How does a binder cover a greasy helical surface when acidic side chains lie at its edges? Nonpolar groups gain from being shielded from water, while charged groups need water or a polar partner. That is the problem posed by this site on a response regulator receiver domain protein from Acetobacteraceae.

Target sequence: MVAHLPDDDTQPTILVVEDETVVRMVTVAMLEDMGFRAEEAANANAAIACLNPARGRPRAVLLDINVPGAQGRDMVSEIRAVWPDLPVVIASGADPEELRLRFRGRQQIDILPKPYANAELRDALGRLGL

Starting binder, a nanobody: QVQLQESGGGLVQAGGSLRLSCAASGSLSGYDILGWYRQAPGKQRELVAVIYRGRKKYADSVKGRFTISRDNAKNTVYLQMDSLRPEDTAVYYCNAFKVLSIDDQYWGQGTQVTVSS

The predicted pose of the binder on its target:
């Protein structure tokens, strides 16, 4: 039996898309400490599979745009093809100015430069209303 | 500065148990992310377990067999390893991060664990 996500009104779920094991595991722990549930994906295809409507809508996605399988894809558009207007935090070590230009004009997007600590993650989610 | 020293490694038969200790020479205050990694010959170093403010996460290969814990009073991190298998043979390293930043981390020198069949 496929596990069903809990209802949103108790603990909202963040989908964490991150291939580096320690970064992913600790980021999940940070989110749990903040009162979120977390789903994990280590690559682009796993991330899309986690967005299946039968699993329920996550409250947001924390997306490393450089995970395996993401090259040459517009992952935000793919995510939003399933869940329109789903908030996305872009986690990246790339130049923040380049990323802000790349995503300029898109609603409900925030840029979270790597490396980040608990406070930066909390602030990015807060800017998206979480 | 923090120096980390692992101990408790050795030779053990399959199915046996070991408890690794990682003693810090300085305060671990502000180091919220503590972990154990291992490196088998010819392989890349891999995460075994991590503890973050009491929350524990494990590699799938060790889940249910290994337990990470922290004793703040003793300034020590532990890895209890039960039901050991030959594939657990590796050098085990403890690690401390202040944040998820490579510049604010410390590693121990490692302790050898050898599991014989």

All structures and outcomes here are computed from models of the complex, not measured. Residues are numbered sequentially along each chain, not by an antibody scheme. Every swap is made in the binder, on the best design so far, called the parent.

## Trial 1: S101->N

Problem: S101, in the binder's CDR3 loop, rests against target P115. Say what S101->N does to the predicted interaction.

Solution: Nothing notable; it holds, and the parent stays. The pose shifts, and the larger asparagine only grazes P115. Binder V50 picks up target V22 while other contacts lapse, so gains and losses may cancel.

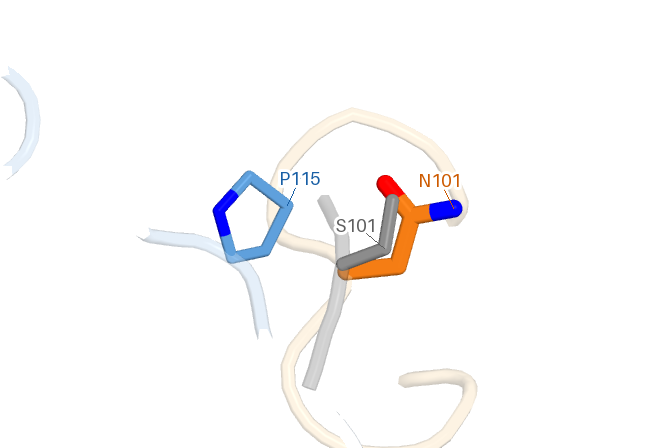
S101->N near target P115, with the old side chain gray, the new one orange and target residues blue. The close-ups each come from a single predicted structure, whose polar contacts are dashed; a bond that most other predictions lack is treated as absent in the text.

## Trial 2: D103->N

Problem: D103, in CDR3, has no lasting contact with the target. Describe the change in predicted affinity from D103->N.

Solution: Predicted affinity falls, and the swap is dropped. The variant cannot be placed reliably, so contacts offer no explanation. The aspartate's charge may help shape the loop.

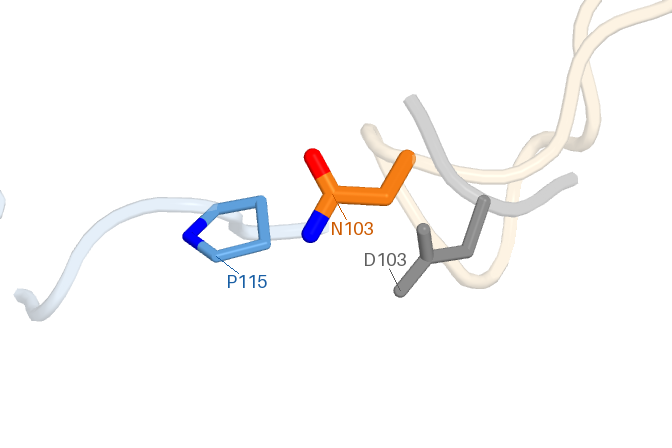
D103->N near target P115, with the variant laid onto the parent's pose.

## Trial 3: L100->E

Problem: L100, in CDR3, lies against target V23, V26 and M30. Is my colleague right that L100->E binds more poorly than the parent?

Solution: Yes, according to the prediction, so leucine stays. No dependable pose emerges. Burying a carboxylate among valines and methionine would probably be costly.

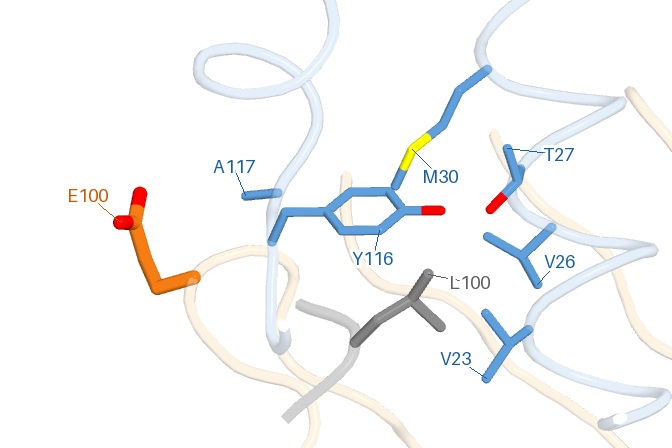
L100->E laid onto the parent's pose, among target V23, V26, M30 and Y116.

## Trial 4: L100->P

Problem: Does L100->P, replacing the same leucine on target V23, V26 and M30, weaken or strengthen predicted binding?

Solution: Neither; it is steady, and the parent stays. In a shifted pose, proline meets target M30 and A117, and binder K57 forms a salt bridge with target E40. The nonpolar ring and new contacts may offset what is lost.

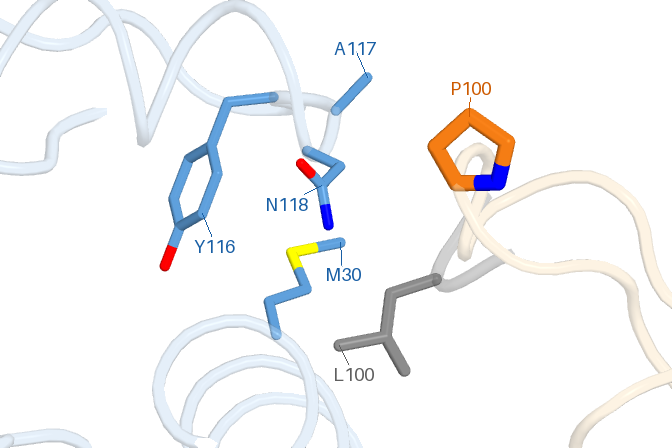
L100->P near target M30 and A117, with the parent laid onto the new pose.

## Trial 5: R55->H/I102->L

Problem: R55, in CDR2, touches target A29 and E32 and hydrogen-bonds to the E32 backbone. I102, in CDR3, makes no consistent contact. Say what R55->H/I102->L does to the interaction.

Solution: It tightens the modelled interaction, giving a new parent. H55 lies along target A29, E32 and D33, while L102 brushes target E20. Either could help, and this trial cannot separate them.

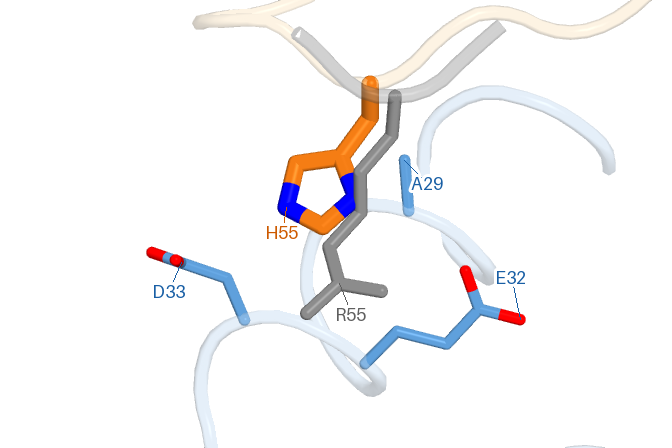
R55->H beside target A29, E32 and D33.

## Trial 6: F97->M

Problem: F97, in CDR3, only skims target V22. Describe the change in predicted affinity from F97->M.

Solution: Predicted affinity rises sharply, and M97 is carried forward. Methionine also just skims V22, but elsewhere binder L100 gains a backbone-to-backbone hydrogen bond with target Y116. Binder Y52 gains target D33 and loses its hydrogen bond to target N118. The benefit seems indirect: a flexible side chain may let CDR3 settle better.

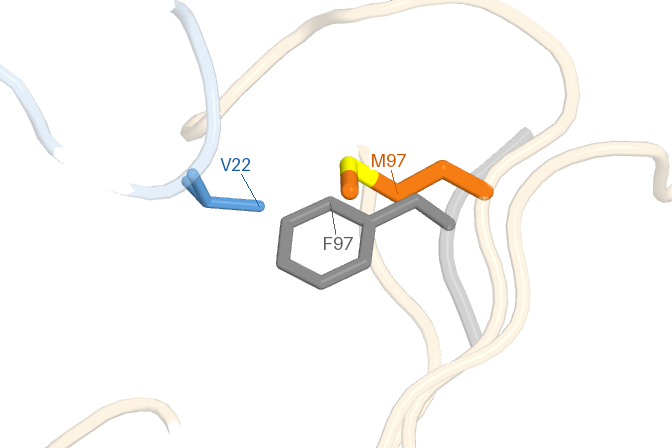
F97->M beside target V22.

## Trial 7: H55->R

Problem: H55 touches target A29, E32 and D33, hydrogen-bonding to D33. My colleague expects H55->R to bind more poorly. Do you agree?

Solution: No, predicted binding is comparable, and histidine stays. Arginine covers the same residues, with a salt bridge to D33 and a hydrogen bond to the E32 backbone. This hints that I102->L drove the gain in trial 5, though the parent has changed since.

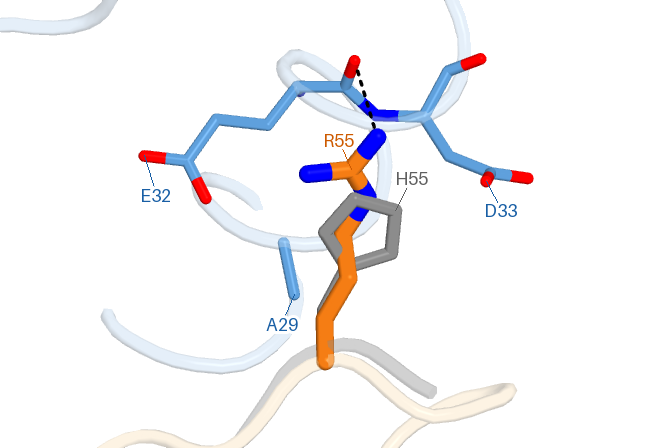
H55->R beside target A29, E32 and D33.

## Trial 8: L100->S

Problem: L100 now contacts target V23, V26 and Y116, and its backbone bonds to that of Y116. Does L100->S weaken or strengthen binding?

Solution: It greatly weakens predicted binding and is discarded. The pose moves, leaving serine in faint contact with target P115. A small polar side chain probably cannot cover the nonpolar patch.

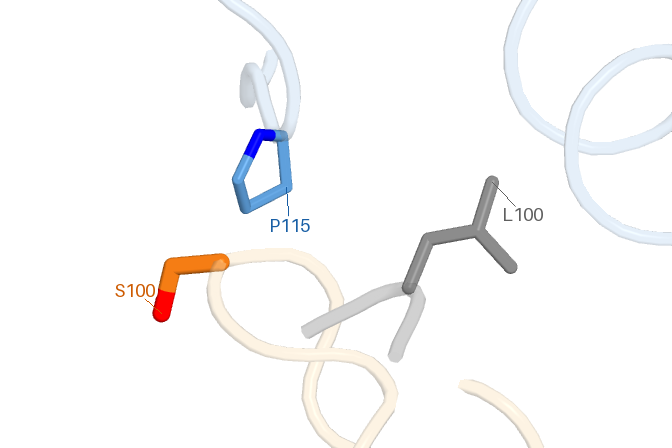
L100->S near target P115, with the parent laid onto the new pose.

## Trial 9: Y52->V/L100->V

Problem: Y52, in CDR2, spans target A29, M30 and D33, while L100 meets target V23, V26 and Y116. Say what Y52->V/L100->V does to the interaction.

Solution: It loosens the modelled interaction considerably, so the parent stands. V52 keeps A29 and M30 but loses D33. V100 retains leucine's contacts and adds M30. That casts suspicion on position 52, but neither swap is isolated.

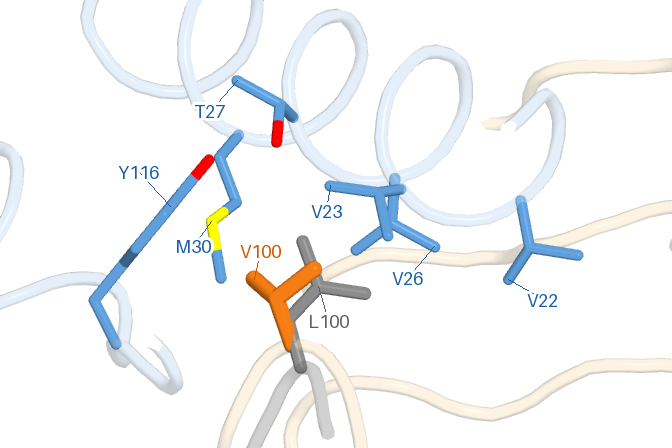
L100->V among target V23, V26, M30 and Y116.

## Trial 10: S101->N

Problem: S101 still rests on target P115. Describe the change in predicted affinity from S101->N in the current parent.

Solution: Predicted affinity rises, and this becomes the parent. N101 stays against P115 and binder L102 gains target V22, although the backbone bond from binder L100 to target Y116 disappears. The swap was neutral in trial 1, so its value probably depends on the changes made since, perhaps the neighboring leucine at 102.

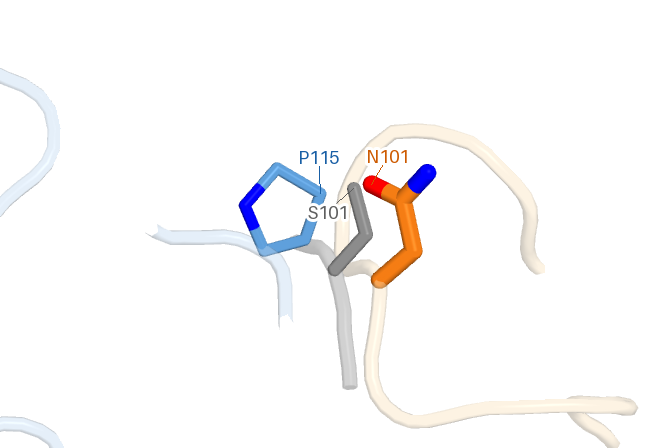
S101->N beside target P115.

## Trial 11: Y52->F

Problem: Y52 lies across target A29, M30 and D33. Is it true, as my colleague thinks, that Y52->F binds more poorly?

Solution: Yes, the prediction sides with your colleague, and tyrosine stays. Phenylalanine keeps A29 and M30 but trades D33 for target V26. The missing hydroxyl probably suits the acidic edge of the site.

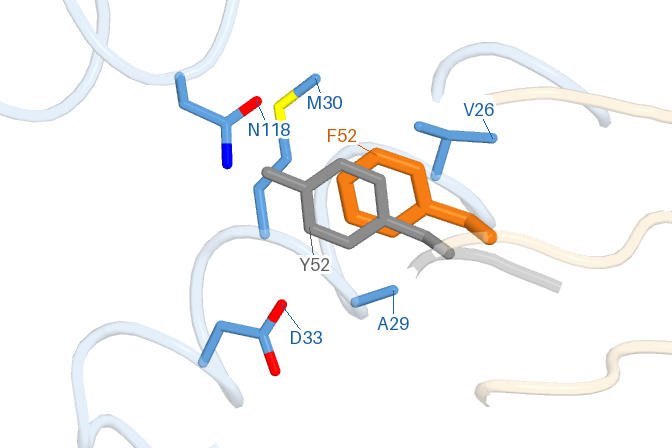
Y52->F near target V26, A29, M30 and D33.

## Trial 12: L102->Q

Problem: L102 nestles against target E20, V22 and V23. Does L102->Q weaken or strengthen binding?

Solution: It weakens predicted binding and is not kept. Glutamine hydrogen-bonds to E20 but leaves both valines. An exposed hydrogen bond, competing with water, seems a poor trade for that nonpolar contact.

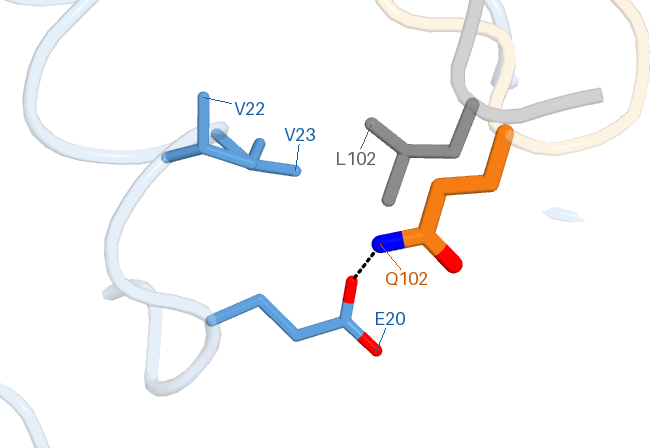
L102->Q near target E20, V22 and V23.

## Trial 13: Y58->I

Problem: Y58, in CDR2, makes only glancing contact with target M25. Say what Y58->I does to the interaction.

Solution: It loosens the predicted interaction greatly, and the parent stays. Isoleucine grazes M25 too, so that contact explains little. Elsewhere, binder R53 loses its salt bridge to target D33 and binder L102 loses target V22. The tyrosine may support the binder's shape.

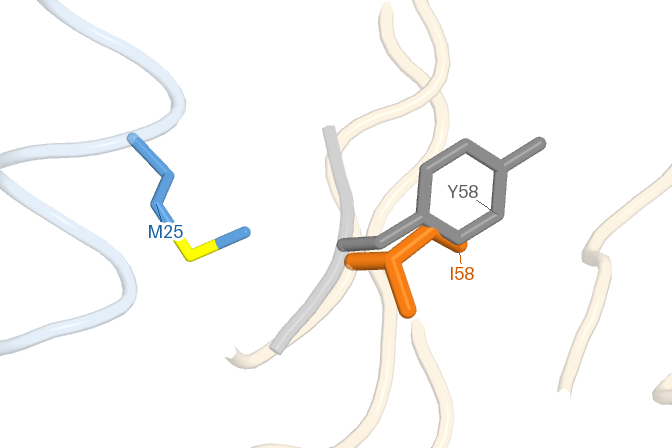
Y58->I beside target M25.

## Trial 14: Y52->Q/L100->F

Problem: Y52 covers target A29, M30 and D33, and L100 covers target V23, V26 and M30. Describe the change in predicted affinity from Y52->Q/L100->F.

Solution: Predicted affinity falls steeply, and both swaps are dropped. The model finds no trustworthy placement. Losing the ring at 52, crowding at 100, or both could be responsible.

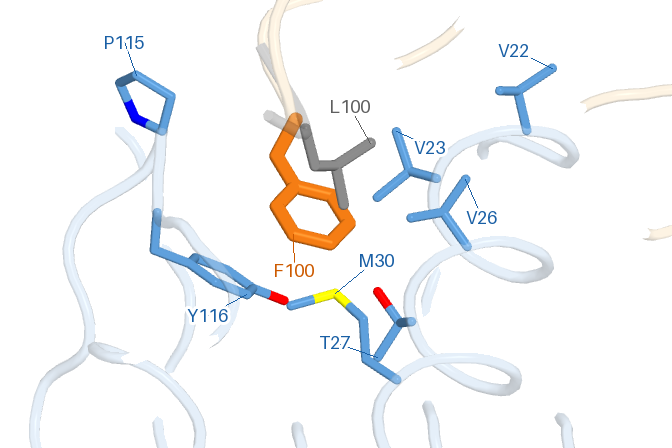
L100->F among target V23, V26, M30 and Y116.

## Trial 15: H55->K

Problem: H55 touches target A29 and E32 and hydrogen-bonds to target D33. Would H55->K bind more poorly, as my colleague believes?

Solution: No, predicted binding is comparable, and the parent is unchanged. Lysine touches all three residues without the hydrogen bond. As with arginine, a positive charge seems to be tolerated here without bringing an advantage.

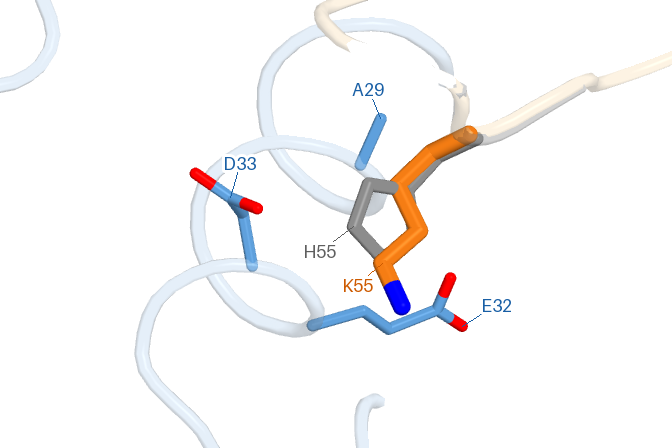
H55->K beside target A29, E32 and D33.

## Trial 16: V50->Y/M97->W

Problem: V50, in CDR2, sits on target M25 and V26, while M97 lightly touches target V22. Does V50->Y/M97->W weaken or strengthen binding?

Solution: Predicted binding weakens severely, so neither is kept. Y50 touches M25 and hydrogen-bonds to its backbone but loses V26, and W97 meets target V22 and V23. Binder framework residue L47 loses target T21 and V22. The added bulk may prop the surfaces apart, though either swap could be the cause.

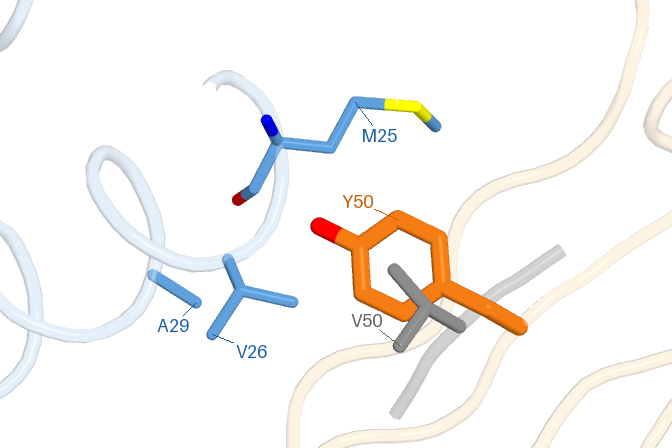
V50->Y near target M25, V26 and A29.

## Trial 17: Y52->L

Problem: Y52 contacts target A29, M30 and D33. Say what Y52->L does to the interaction.

Solution: It loosens the modelled interaction, and tyrosine remains. The pose shifts, and leucine lands on target M25 and V26. Like phenylalanine, it loses D33, suggesting that a purely nonpolar side chain is not enough here.

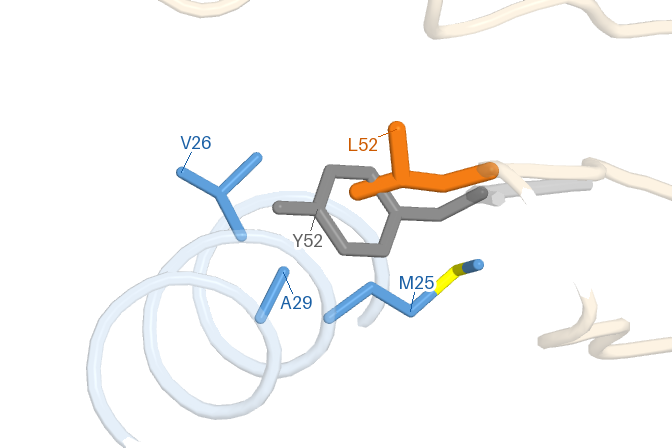
Y52->L near target M25, V26 and A29, with the parent laid onto the new pose.

## Trial 18: L102->N

Problem: L102 lies on target E20, V22 and V23. Describe the change in predicted affinity from L102->N.

Solution: Predicted affinity falls a long way, and leucine stays. Asparagine holds no lasting contact, and binder N101 loses target P115. Polar like glutamine but shorter, it probably can neither cover the valines nor reach E20.

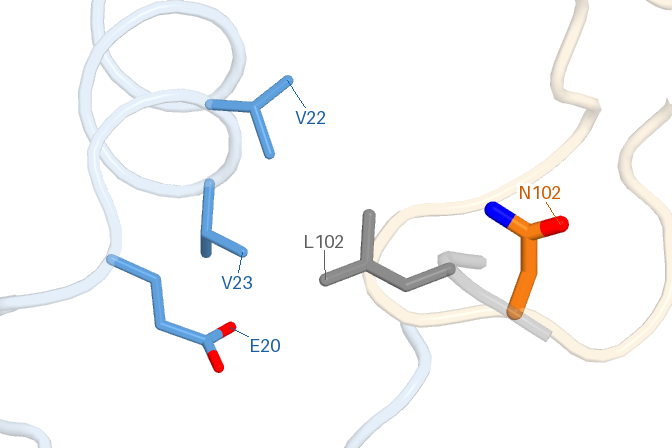
L102->N near target E20, V22 and V23.

## What this target wants

The best design comes from trial 10 and carries R55->H/F97->M/S101->N/I102->L. Its interface is modelled with confidence, and it is predicted to bind far better than the start.

Final sequence: QVQLQESGGGLVQAGGSLRLSCAASGSLSGYDILGWYRQAPGKQRELVAVIYRGHKKYADSVKGRFTISRDNAKNTVYLQMDSLRPEDTAVYYCNAMKVLNLDDQYWGQGTQVTVSS

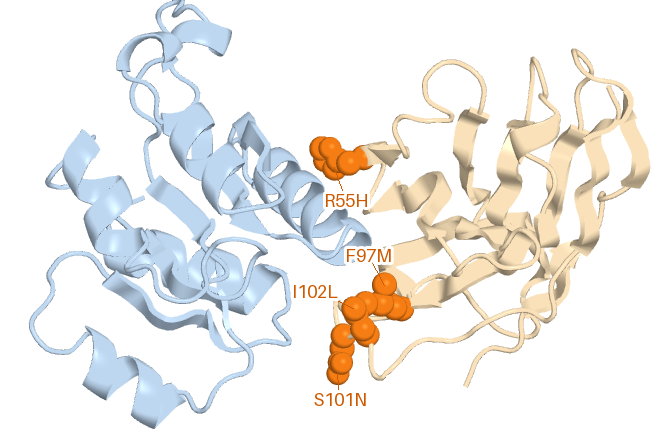
The final complex, with the target pale blue, the binder pale orange and the side chains changed from the start as orange spheres.

The predictions favor nonpolar side chains of moderate size over the target's V22, V23, M25, V26 and M30. Binder I33, L47, V50, L100 and L102 supply that cover. Leucine suits both 100 and 102, where every polar replacement fares worse. Next to them, binder V99 meets target A117, and N101, helpful only in the later parent, meets target P115.

At the acidic edge, the predictions favor tyrosine at binder position 52, reaching from target A29 and M30 to D33. Binder R53 and K57 form salt bridges with target D33 and E32 respectively, though neither was varied. Histidine, arginine and lysine serve about equally at 55.

Residues with little direct contact also count: the models prefer methionine to phenylalanine at binder position 97, and favor keeping binder Y58 and D103. They argue against polar groups on the greasy patch, giving up the tyrosine at 52, and placing large aromatics at 50 and 97 together.